# Substitutions in an antibody Fv modelled against ApaG

The target was ApaG from Flavobacteriaceae, annotated as a Co2+/Mg2+ efflux protein. The site lay mostly on β-strands and their adjoining loops, and mixed aromatic, aliphatic and charged side chains.

Target sequence: MVSKITRGIKIIVKVQYVKQSLHLNNLVNFFNYEISIENQGNDVVQLLRRYWLIKDSFNNDEVVEGDGVIGQKPIVNPNETFQYTSGSYIQGVIGSMQGYFTFVNFSTSQIFHVRIPLFNMSVPYIYN

Starting Fv: VH: QVQLVQSGAEVKKPGASVKVSCKASGYTLKYYDINWVRQAPGQGLEWMGDIRFNNGKTQYDKKFQGRVTMTRDTSISTAYMELSRLRSDDTAVYYCARRRLNEPFDPQSFVWGQGTTVTVSS VL: DIQMTQSPSFLSASVGDRVTITCRASQGISNLLAWYQQKPEKAPKRLIYAASNLLSGVPSRFSGSGSGTEFTLTISSLQPEDFATYYCQQEFLTEWTFGQGTKLEIK

This is the structural model for those sequences.
Amino acid sequence: MVSKITRGIKIIVKVQYVKQSLHLNNLVNFFNYEISIENQGNDVVQLLRRYWLIKDSFNNDEVVEGDGVIGQKPIVNPNETFQYTSGSYIQGVIGSMQGYFTFVNFSTSQIFHVRIPLFNMSVPYIYN
Amino acid sequence: QVQLVQSGAEVKKPGASVKVSCKASGYTLKYYDINWVRQAPGQGLEWMGDIRFNNGKTQYDKKFQGRVTMTRDTSISTAYMELSRLRSDDTAVYYCARRRLNEPFDPQSFVWGQGTTVTVSS
Amino acid sequence: DIQMTQSPSFLSASVGDRVTITCRASQGISNLLAWYQQKPEKAPKRLIYAASNLLSGVPSRFSGSGSGTEFTLTISSLQPEDFATYYCQQEFLTEWTFGQGTKLEIK
Repeated sequence: MVSKITRGIKIIVKVQYVKQSLHLNNLVNFFNYEISIENQGNDVVQLLRRYWLIKDSFNNDEVVEGDGVIGQKPIVNPNETFQYTSGSYIQGVIGSMQGYFTFVNFSTSQIFHVRIPLFNMSVPYIYN
Repeated sequence: QVQLVQSGAEVKKPGASVKVSCKASGYTLKYYDINWVRQAPGQGLEWMGDIRFNNGKTQYDKKFQGRVTMTRDTSISTAYMELSRLRSDDTAVYYCARRRLNEPFDPQSFVWGQGTTVTVSS
Repeated sequence: DIQMTQSPSFLSASVGDRVTITCRASQGISNLLAWYQQKPEKAPKRLIYAASNLLSGVPSRFSGSGSGTEFTLTISSLQPEDFATYYCQQEFLTEWTFGQGTKLEIK
């Protein structure tokens, strides 16, 4: 679990390894991550866009960006939390994600970026 | 806006082959798999296989292994599905769908084409 | 291979009814199941991912539940636009497996 606060907006990330599977004759590893966006400030904000840098030990870096999160542009009032779950497949046993959300402040009309803290995706090693 | 545009309807005789195209408009397919799904009249959805767009690696459902070939042309952002030795029970609507392994649940990561009707009749 | 079995195959209901569709996997798939809606002559539309998470723009009258091998889709108060065919899909493997479908028709 990692977190970071930018301009009163707290981002919390919980990541969990789910499974390994076979894709195109390569092993891939699936991770769920839960993102919580807590508005600790005094102004109403709206998430507009996301940016992710994804690193995978067996692949080149990938950038994913677009509008909203899982098709939503949540409006987050003071003291509210918006939460969503998503995931990533990586081919390596080690990878990471980091990035930022783009928000608008309804009181100032300013666009600002909120950092998403780097989190690691590591396959747990289990002896049987 | 992202669109997958498929080639037009085809009428074929048994024993022939058909090649359906699926072209991305407005976006690259670099990090996507292109899946192919068919639906016979009045029937459910049947996955045929997929191709990873940037390296051309494929996986096929065993039902179609040996008859299906999936390819792509990165220069025109187009994927292809070719089905050979057609039978009358291959009459179906053939869909392409793109999917990204990163954020696979995001609506932008998962887009369907409009479908291509293939009719196989003697 | 994972087989997906839906029930019922056909359902007749009236506007305002509560309807439930079940999907059964041949082996455990955790919560990794999606639900789709398909209207005639249209590509399928994804409604729910990971058994219970509604996609954006999906009305709150839709809900999903289940884990392991048994899953349900519920529509709490049926609307005219909900008459369609519904499919489940396992998301546990990267290859796609769909249920047979449930056709929901107006009574």

All structures and binding outcomes here were computed, and none came from an assay. H: and L: mark the binder's heavy and light chains, and residues without a prefix belong to the target. Numbering is sequential along each chain and follows no antibody scheme.

In the starting model, CDR-H3 supplied much of the interface. H:Leu101 and H:Glu103 made backbone hydrogen bonds with Tyr89 and Gly87, respectively, while H:Glu103 and H:Asp106 formed salt bridges with Arg50. Other loops gathered around His23.

## H:Arg52 to Asn

With H:Arg52 to Asn, the binder was predicted to hold the target just as firmly. This CDR-H2 arginine had hydrogen-bonded to His23 and rested against Leu24. Asparagine kept only the Leu24 contact, suggesting that the hydrogen bond was dispensable. The starting Fv remained the parent sequence.

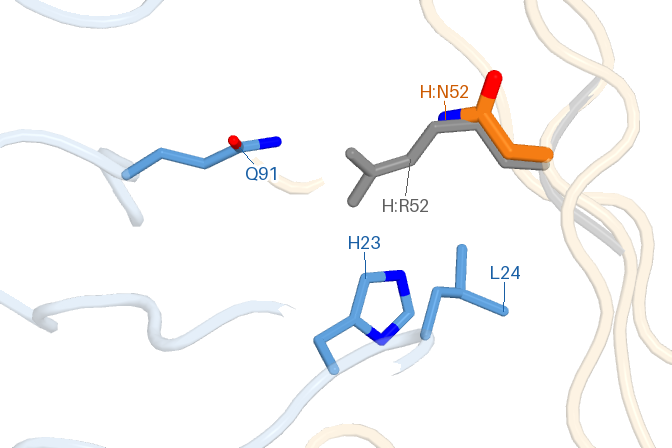
H:Arg52 to Asn, with the old side chain in gray, the new one in orange, and target His23, Leu24 and Gln91 in blue. Here and below, any dashes link polar atoms that lie close in one sampled model; only those that persist from model to model count as bonds in the text.

## L:Leu32 to Ile

As a variant of the parent sequence, L:Leu32 to Ile was an equally effective binder in the prediction. Both isomers lay against Phe30 from CDR-L1, so the branching seemed to matter little. H:Glu103 gained a hydrogen bond to Tyr33 without evident benefit, and the substitution was not kept.

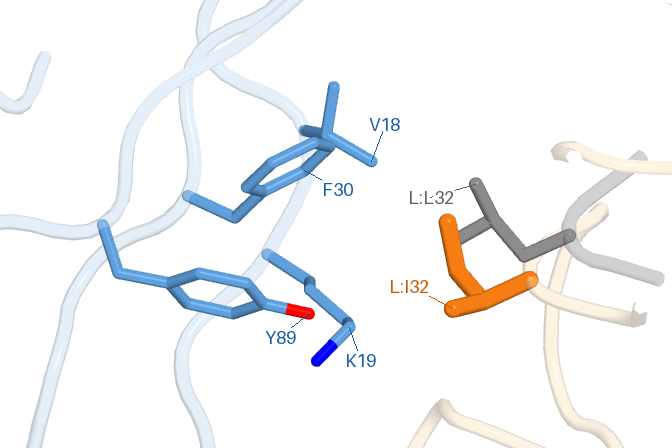
L:Leu32 to Ile, shown with Val18, Lys19, Phe30 and Tyr89.

## H:Leu101 to Met and L:Ser56 to Arg

Relative to the parent sequence, H:Leu101 to Met with L:Ser56 to Arg made the modelled interaction neither stronger nor weaker. Methionine preserved the packing and backbone bond with Tyr89 but left His23. In CDR-L2, arginine still touched Gly71 but lacked serine's hydrogen bond to its backbone. These losses appeared tolerable, though neither substitution was carried forward.

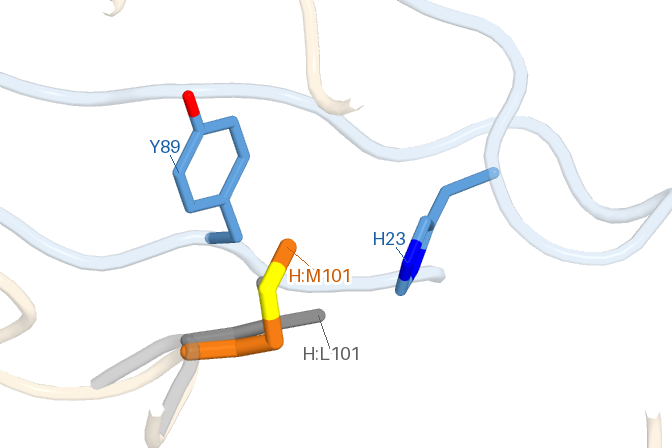
H:Leu101 to Met, shown with His23 and Tyr89.

## L:Phe92 to Tyr

Once L:Phe92 to Tyr was introduced, the predicted interaction persisted essentially unaltered. Either residue at this CDR-L3 position leaned on Lys19 and hydrogen-bonded to it through the backbone, which presumably left the added hydroxyl little to do. The parent sequence stayed as it was.

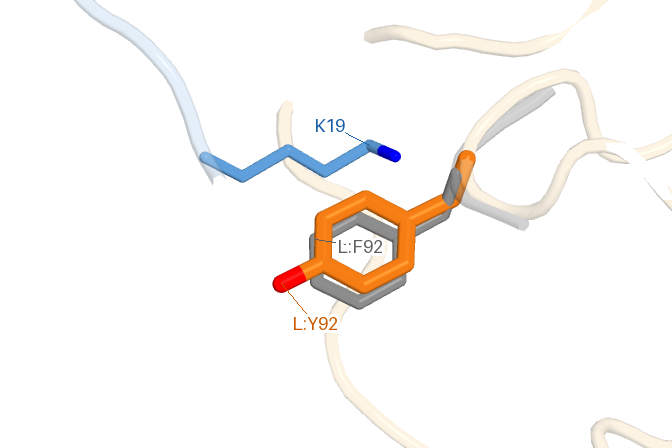
L:Phe92 to Tyr, shown with Lys19.

## H:Phe105 to Tyr

The takeaway for H:Phe105 to Tyr was that predicted binding improved. This CDR-H3 ring kept its contact with Ser86 and lost the one with Phe30. Nearby, H:Asn102 gained a hydrogen bond to the Tyr89 backbone as H:Leu101 lost its own, and H:Glu103 reached Tyr33 and Val64. The hydroxyl had no evident target partner, so the benefit may have come from the loop settling differently. This variant became the parent sequence.

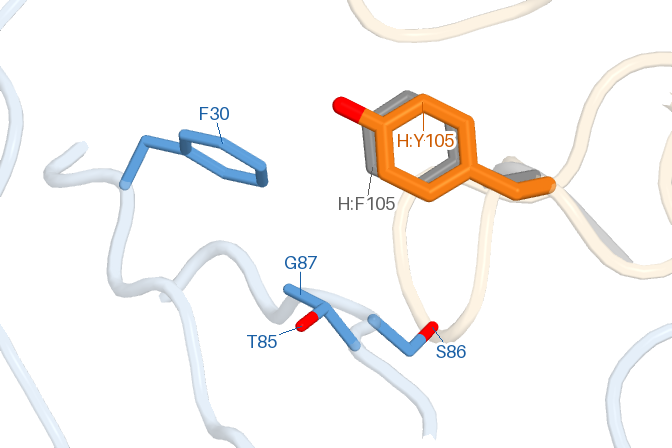
H:Phe105 to Tyr, shown with Phe30, Thr85, Ser86 and Gly87.

## H:Asn55 to Asp and H:Tyr105 to Phe

What H:Asn55 to Asp with H:Tyr105 to Phe produced was weaker predicted binding. Neither residue at H:55, in CDR-H2, made lasting contact with the target. Phenylalanine recovered Phe30, while H:Asn102 lost its bond to the Tyr89 backbone. Undoing the earlier gain was a plausible cause, although the new negative charge may have contributed. Both substitutions were dropped.

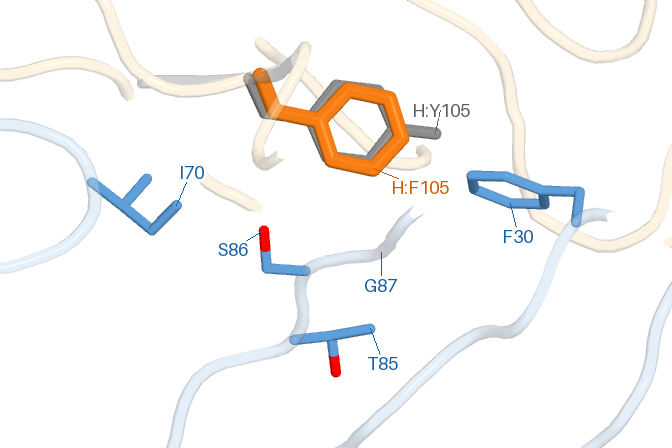
H:Tyr105 to Phe, shown with Phe30, Ile70, Thr85, Ser86 and Gly87.

## H:Leu101 to Lys

With H:Leu101 to Lys, the modelled binder held the target about as firmly as before. Lysine left His23, stayed against Tyr89, restored the backbone bond there and formed a salt bridge with Glu62. H:Asp50 replaced H:Asp33 as a hydrogen-bond partner of His23, while H:Asn102 and H:Glu103 lost bonds to Tyr89 and Tyr33, respectively. Gains and losses apparently balanced, and leucine was retained.

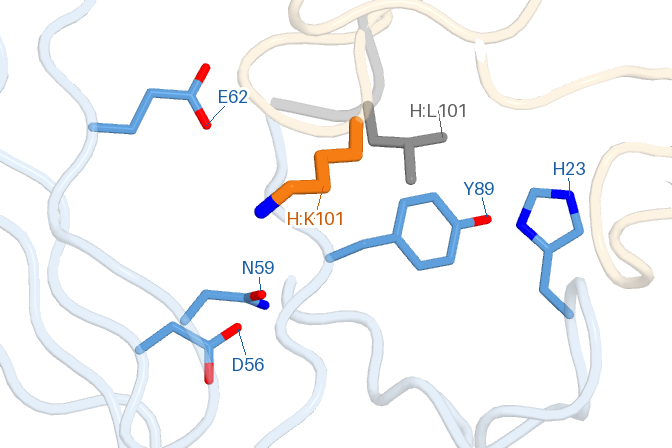
H:Leu101 to Lys, shown with His23, Asp56, Asn59, Glu62 and Tyr89.

## H:Pro104 to Thr and H:Asp106 to Leu

The variant combining H:Pro104 to Thr and H:Asp106 to Leu was predicted to be a far weaker binder than the parent sequence. Proline had sat against Gly87, and aspartate had paired with Arg50. The variant could not be placed reliably on the target, so its contacts were unknown. Losing proline's restraint on the loop, the salt bridge or both could have been responsible. The pair was discarded.

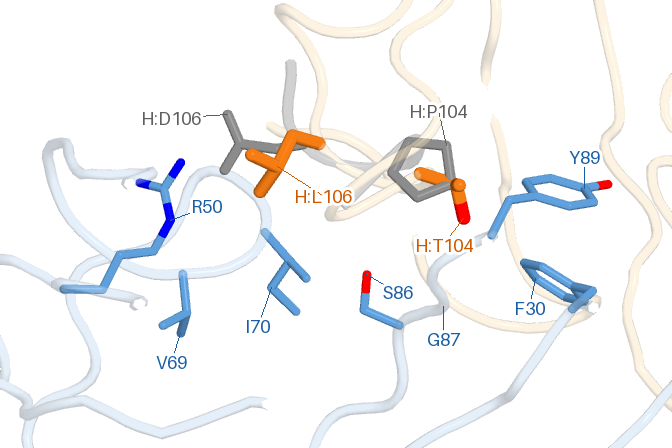
H:Pro104 to Thr and H:Asp106 to Leu, shown with target residues including Phe30, Arg50, Ile70 and Gly87.

## H:Leu101 to Tyr

Relative to the parent sequence, H:Leu101 to Tyr made the computed interaction much weaker. Tyrosine still touched His23 and Tyr89, and it hydrogen-bonded to His23 as H:Asp33 ceased to. The contacts did not explain the drop, since the lysine variant had lost that same aspartate bond harmlessly. Perhaps a rigid ring fitted poorly where leucine, methionine and lysine could flex. Leucine stayed.

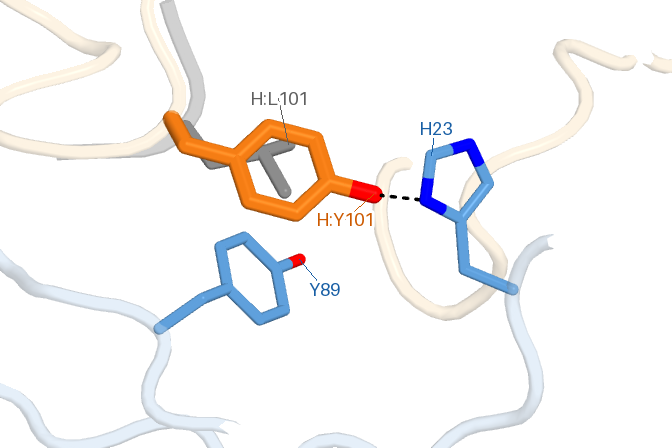
H:Leu101 to Tyr, shown with His23 and Tyr89.

## H:Asn102 to Arg

Once H:Asn102 to Arg was introduced, the predicted interaction strengthened. Asparagine had hydrogen-bonded to Glu62 and Ser88. Arginine gave up Ser88 but formed salt bridges with Asp56 and Glu62, while keeping the Ile54 contact and the bond to the Tyr89 backbone. H:Leu101 also regained its backbone pairing with Tyr89. A long, positive side chain likely suited this patch, where acidic residues bordered a hydrophobic one. This variant became the parent sequence.

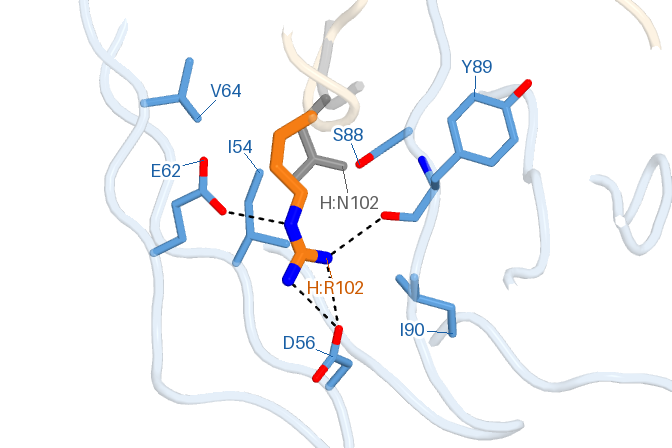
H:Asn102 to Arg, shown with target residues including Ile54, Asp56, Glu62 and Tyr89.

## H:Leu101 to Lys and L:Glu95 to Ala

For H:Leu101 to Lys with L:Glu95 to Ala, the takeaway was that predicted binding deteriorated. Lysine again kept Tyr89 and left His23, but this time made no salt bridge with Glu62, perhaps because H:Arg102 now engaged it. Position L:95, in CDR-L3, had no persistent target contact before or after. Both substitutions made the binder more positive, and their effects could not be separated. Neither was kept.

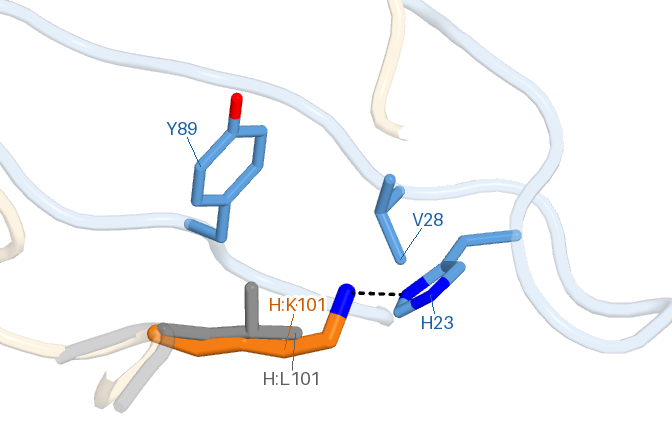
H:Leu101 to Lys, shown with His23, Val28 and Tyr89.

## H:Asp33 to Ala

What H:Asp33 to Ala produced was far weaker binding in the model. Alanine could not replace this CDR-H1 hydrogen bond to His23. H:Arg52 and H:Lys57 also came away from Leu24, and H:Arg100 lost a salt bridge with Glu62. The bond to His23 had been lost without penalty when H:Asp50 stood in, so the cost may have reflected the lack of a substitute acid or a wider disturbance of the loops. Aspartate was retained.

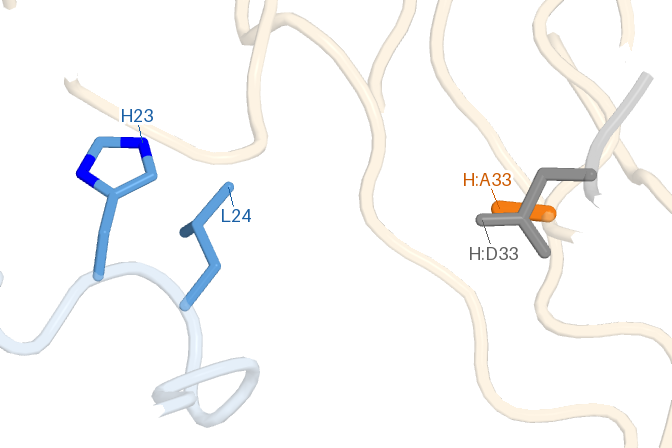
H:Asp33 to Ala, shown with His23 and Leu24.

## H:Arg52 to Asn and H:Arg99 to Trp

With H:Arg52 to Asn and H:Arg99 to Trp, the binder was predicted to hold the target more firmly. H:Asn52 only grazed Leu24, where arginine had packed. In CDR-H3, tryptophan lay against Tyr89, which H:Arg99 had scarcely reached. H:Leu101 gained contact with Val28 and H:Gln108 bonded to Arg50, although H:Arg100 lost its Glu62 salt bridge and sat near the like-charged Arg50.

The H:52 substitution had been neutral alone, which pointed to the new aromatic packing, but that comparison used an earlier parent and tryptophan was never tried alone. Both substitutions entered the parent sequence.

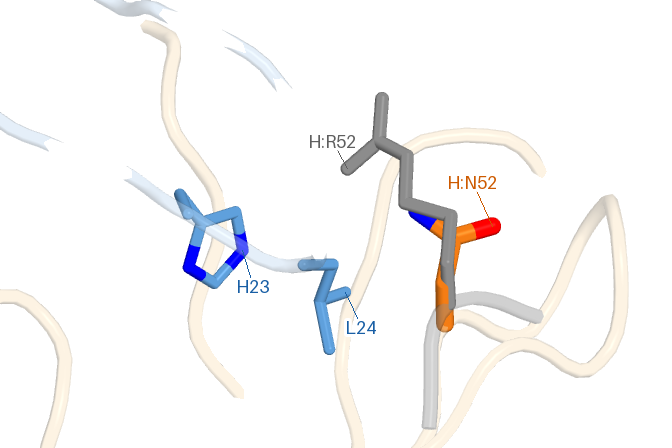
H:Arg52 to Asn, shown with His23 and Leu24.

## L:Tyr49 to Ile

As a variant of the parent sequence, L:Tyr49 to Ile was a weaker predicted binder. This framework tyrosine had rested on Ile70 and hydrogen-bonded to the Thr85 backbone. Isoleucine, shorter and without a hydroxyl, did neither, which probably explained the loss. Tyrosine stayed.

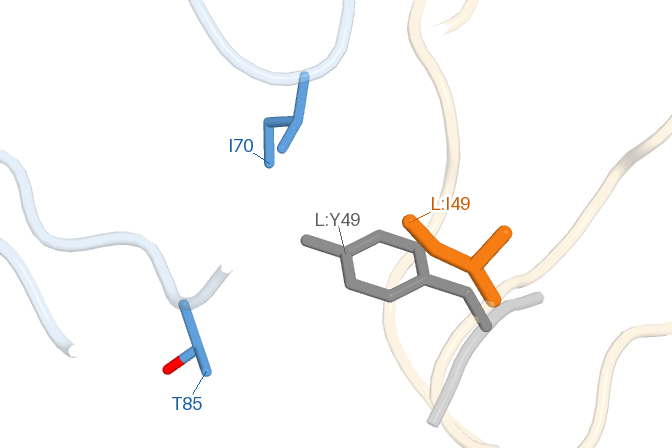
L:Tyr49 to Ile, shown with Ile70 and Thr85.

## L:Ser56 to Thr

Relative to the parent sequence, L:Ser56 to Thr left the computed interaction about as strong. Threonine kept serine's packing and hydrogen bond at Gly71, and added a bond to the Ile70 backbone and contact with Gln72. The extra contacts brought no clear advantage, and serine was retained.

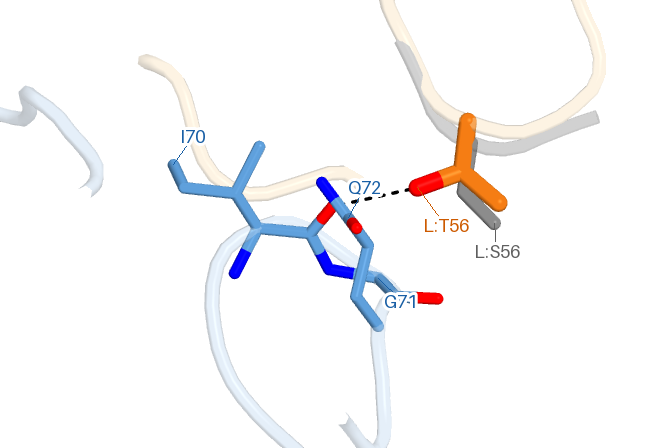
L:Ser56 to Thr, shown with Ile70, Gly71 and Gln72.

## The resulting design and what the predictions favored

The best design carried H:Arg52 to Asn, H:Arg99 to Trp, H:Asn102 to Arg and H:Phe105 to Tyr. It was predicted to bind far better than the starting Fv, and its interface was modelled with confidence.

Final Fv: VH: QVQLVQSGAEVKKPGASVKVSCKASGYTLKYYDINWVRQAPGQGLEWMGDINFNNGKTQYDKKFQGRVTMTRDTSISTAYMELSRLRSDDTAVYYCARWRLREPYDPQSFVWGQGTTVTVSS VL: DIQMTQSPSFLSASVGDRVTITCRASQGISNLLAWYQQKPEKAPKRLIYAASNLLSGVPSRFSGSGSGTEFTLTISSLQPEDFATYYCQQEFLTEWTFGQGTKLEIK

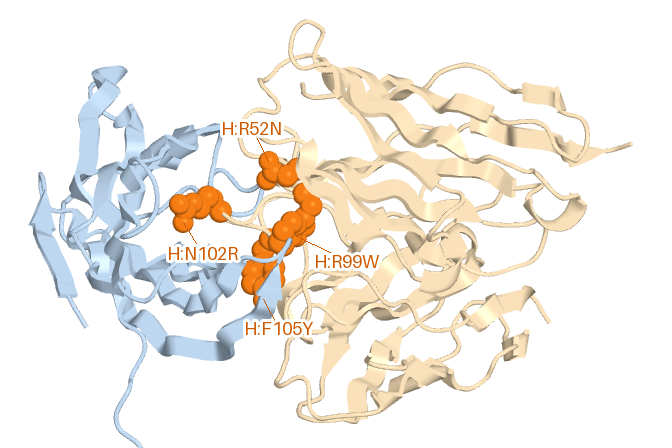
The whole final complex, with the target in pale blue, the binder in pale orange and the side chains that differ from the start as orange spheres.

The predictions favored an interface led by CDR-H3, with charges matched locally: arginine at H:102 facing Asp56 and Glu62, and acids at H:103 and H:106 facing Arg50. Around Tyr89 and Phe30, they favored a loop with tryptophan at H:99, a non-aromatic chain such as leucine at H:101, proline at H:104 and tyrosine at H:105. The support for H:99, H:104 and H:106 came from paired substitutions, and that for H:103 from contacts alone. Outside this loop, they favored aspartate at H:33 beside His23 and tyrosine at L:49 beside Ile70 and Thr85.

Conservative substitutions at L:32, L:56 and L:92 made little predicted difference. The changes to avoid, by these predictions, were tyrosine at H:101, loss of the polar groups at H:33 or L:49, joint replacement of H:Pro104 and H:Asp106, and lysine at H:101 combined with loss of L:Glu95.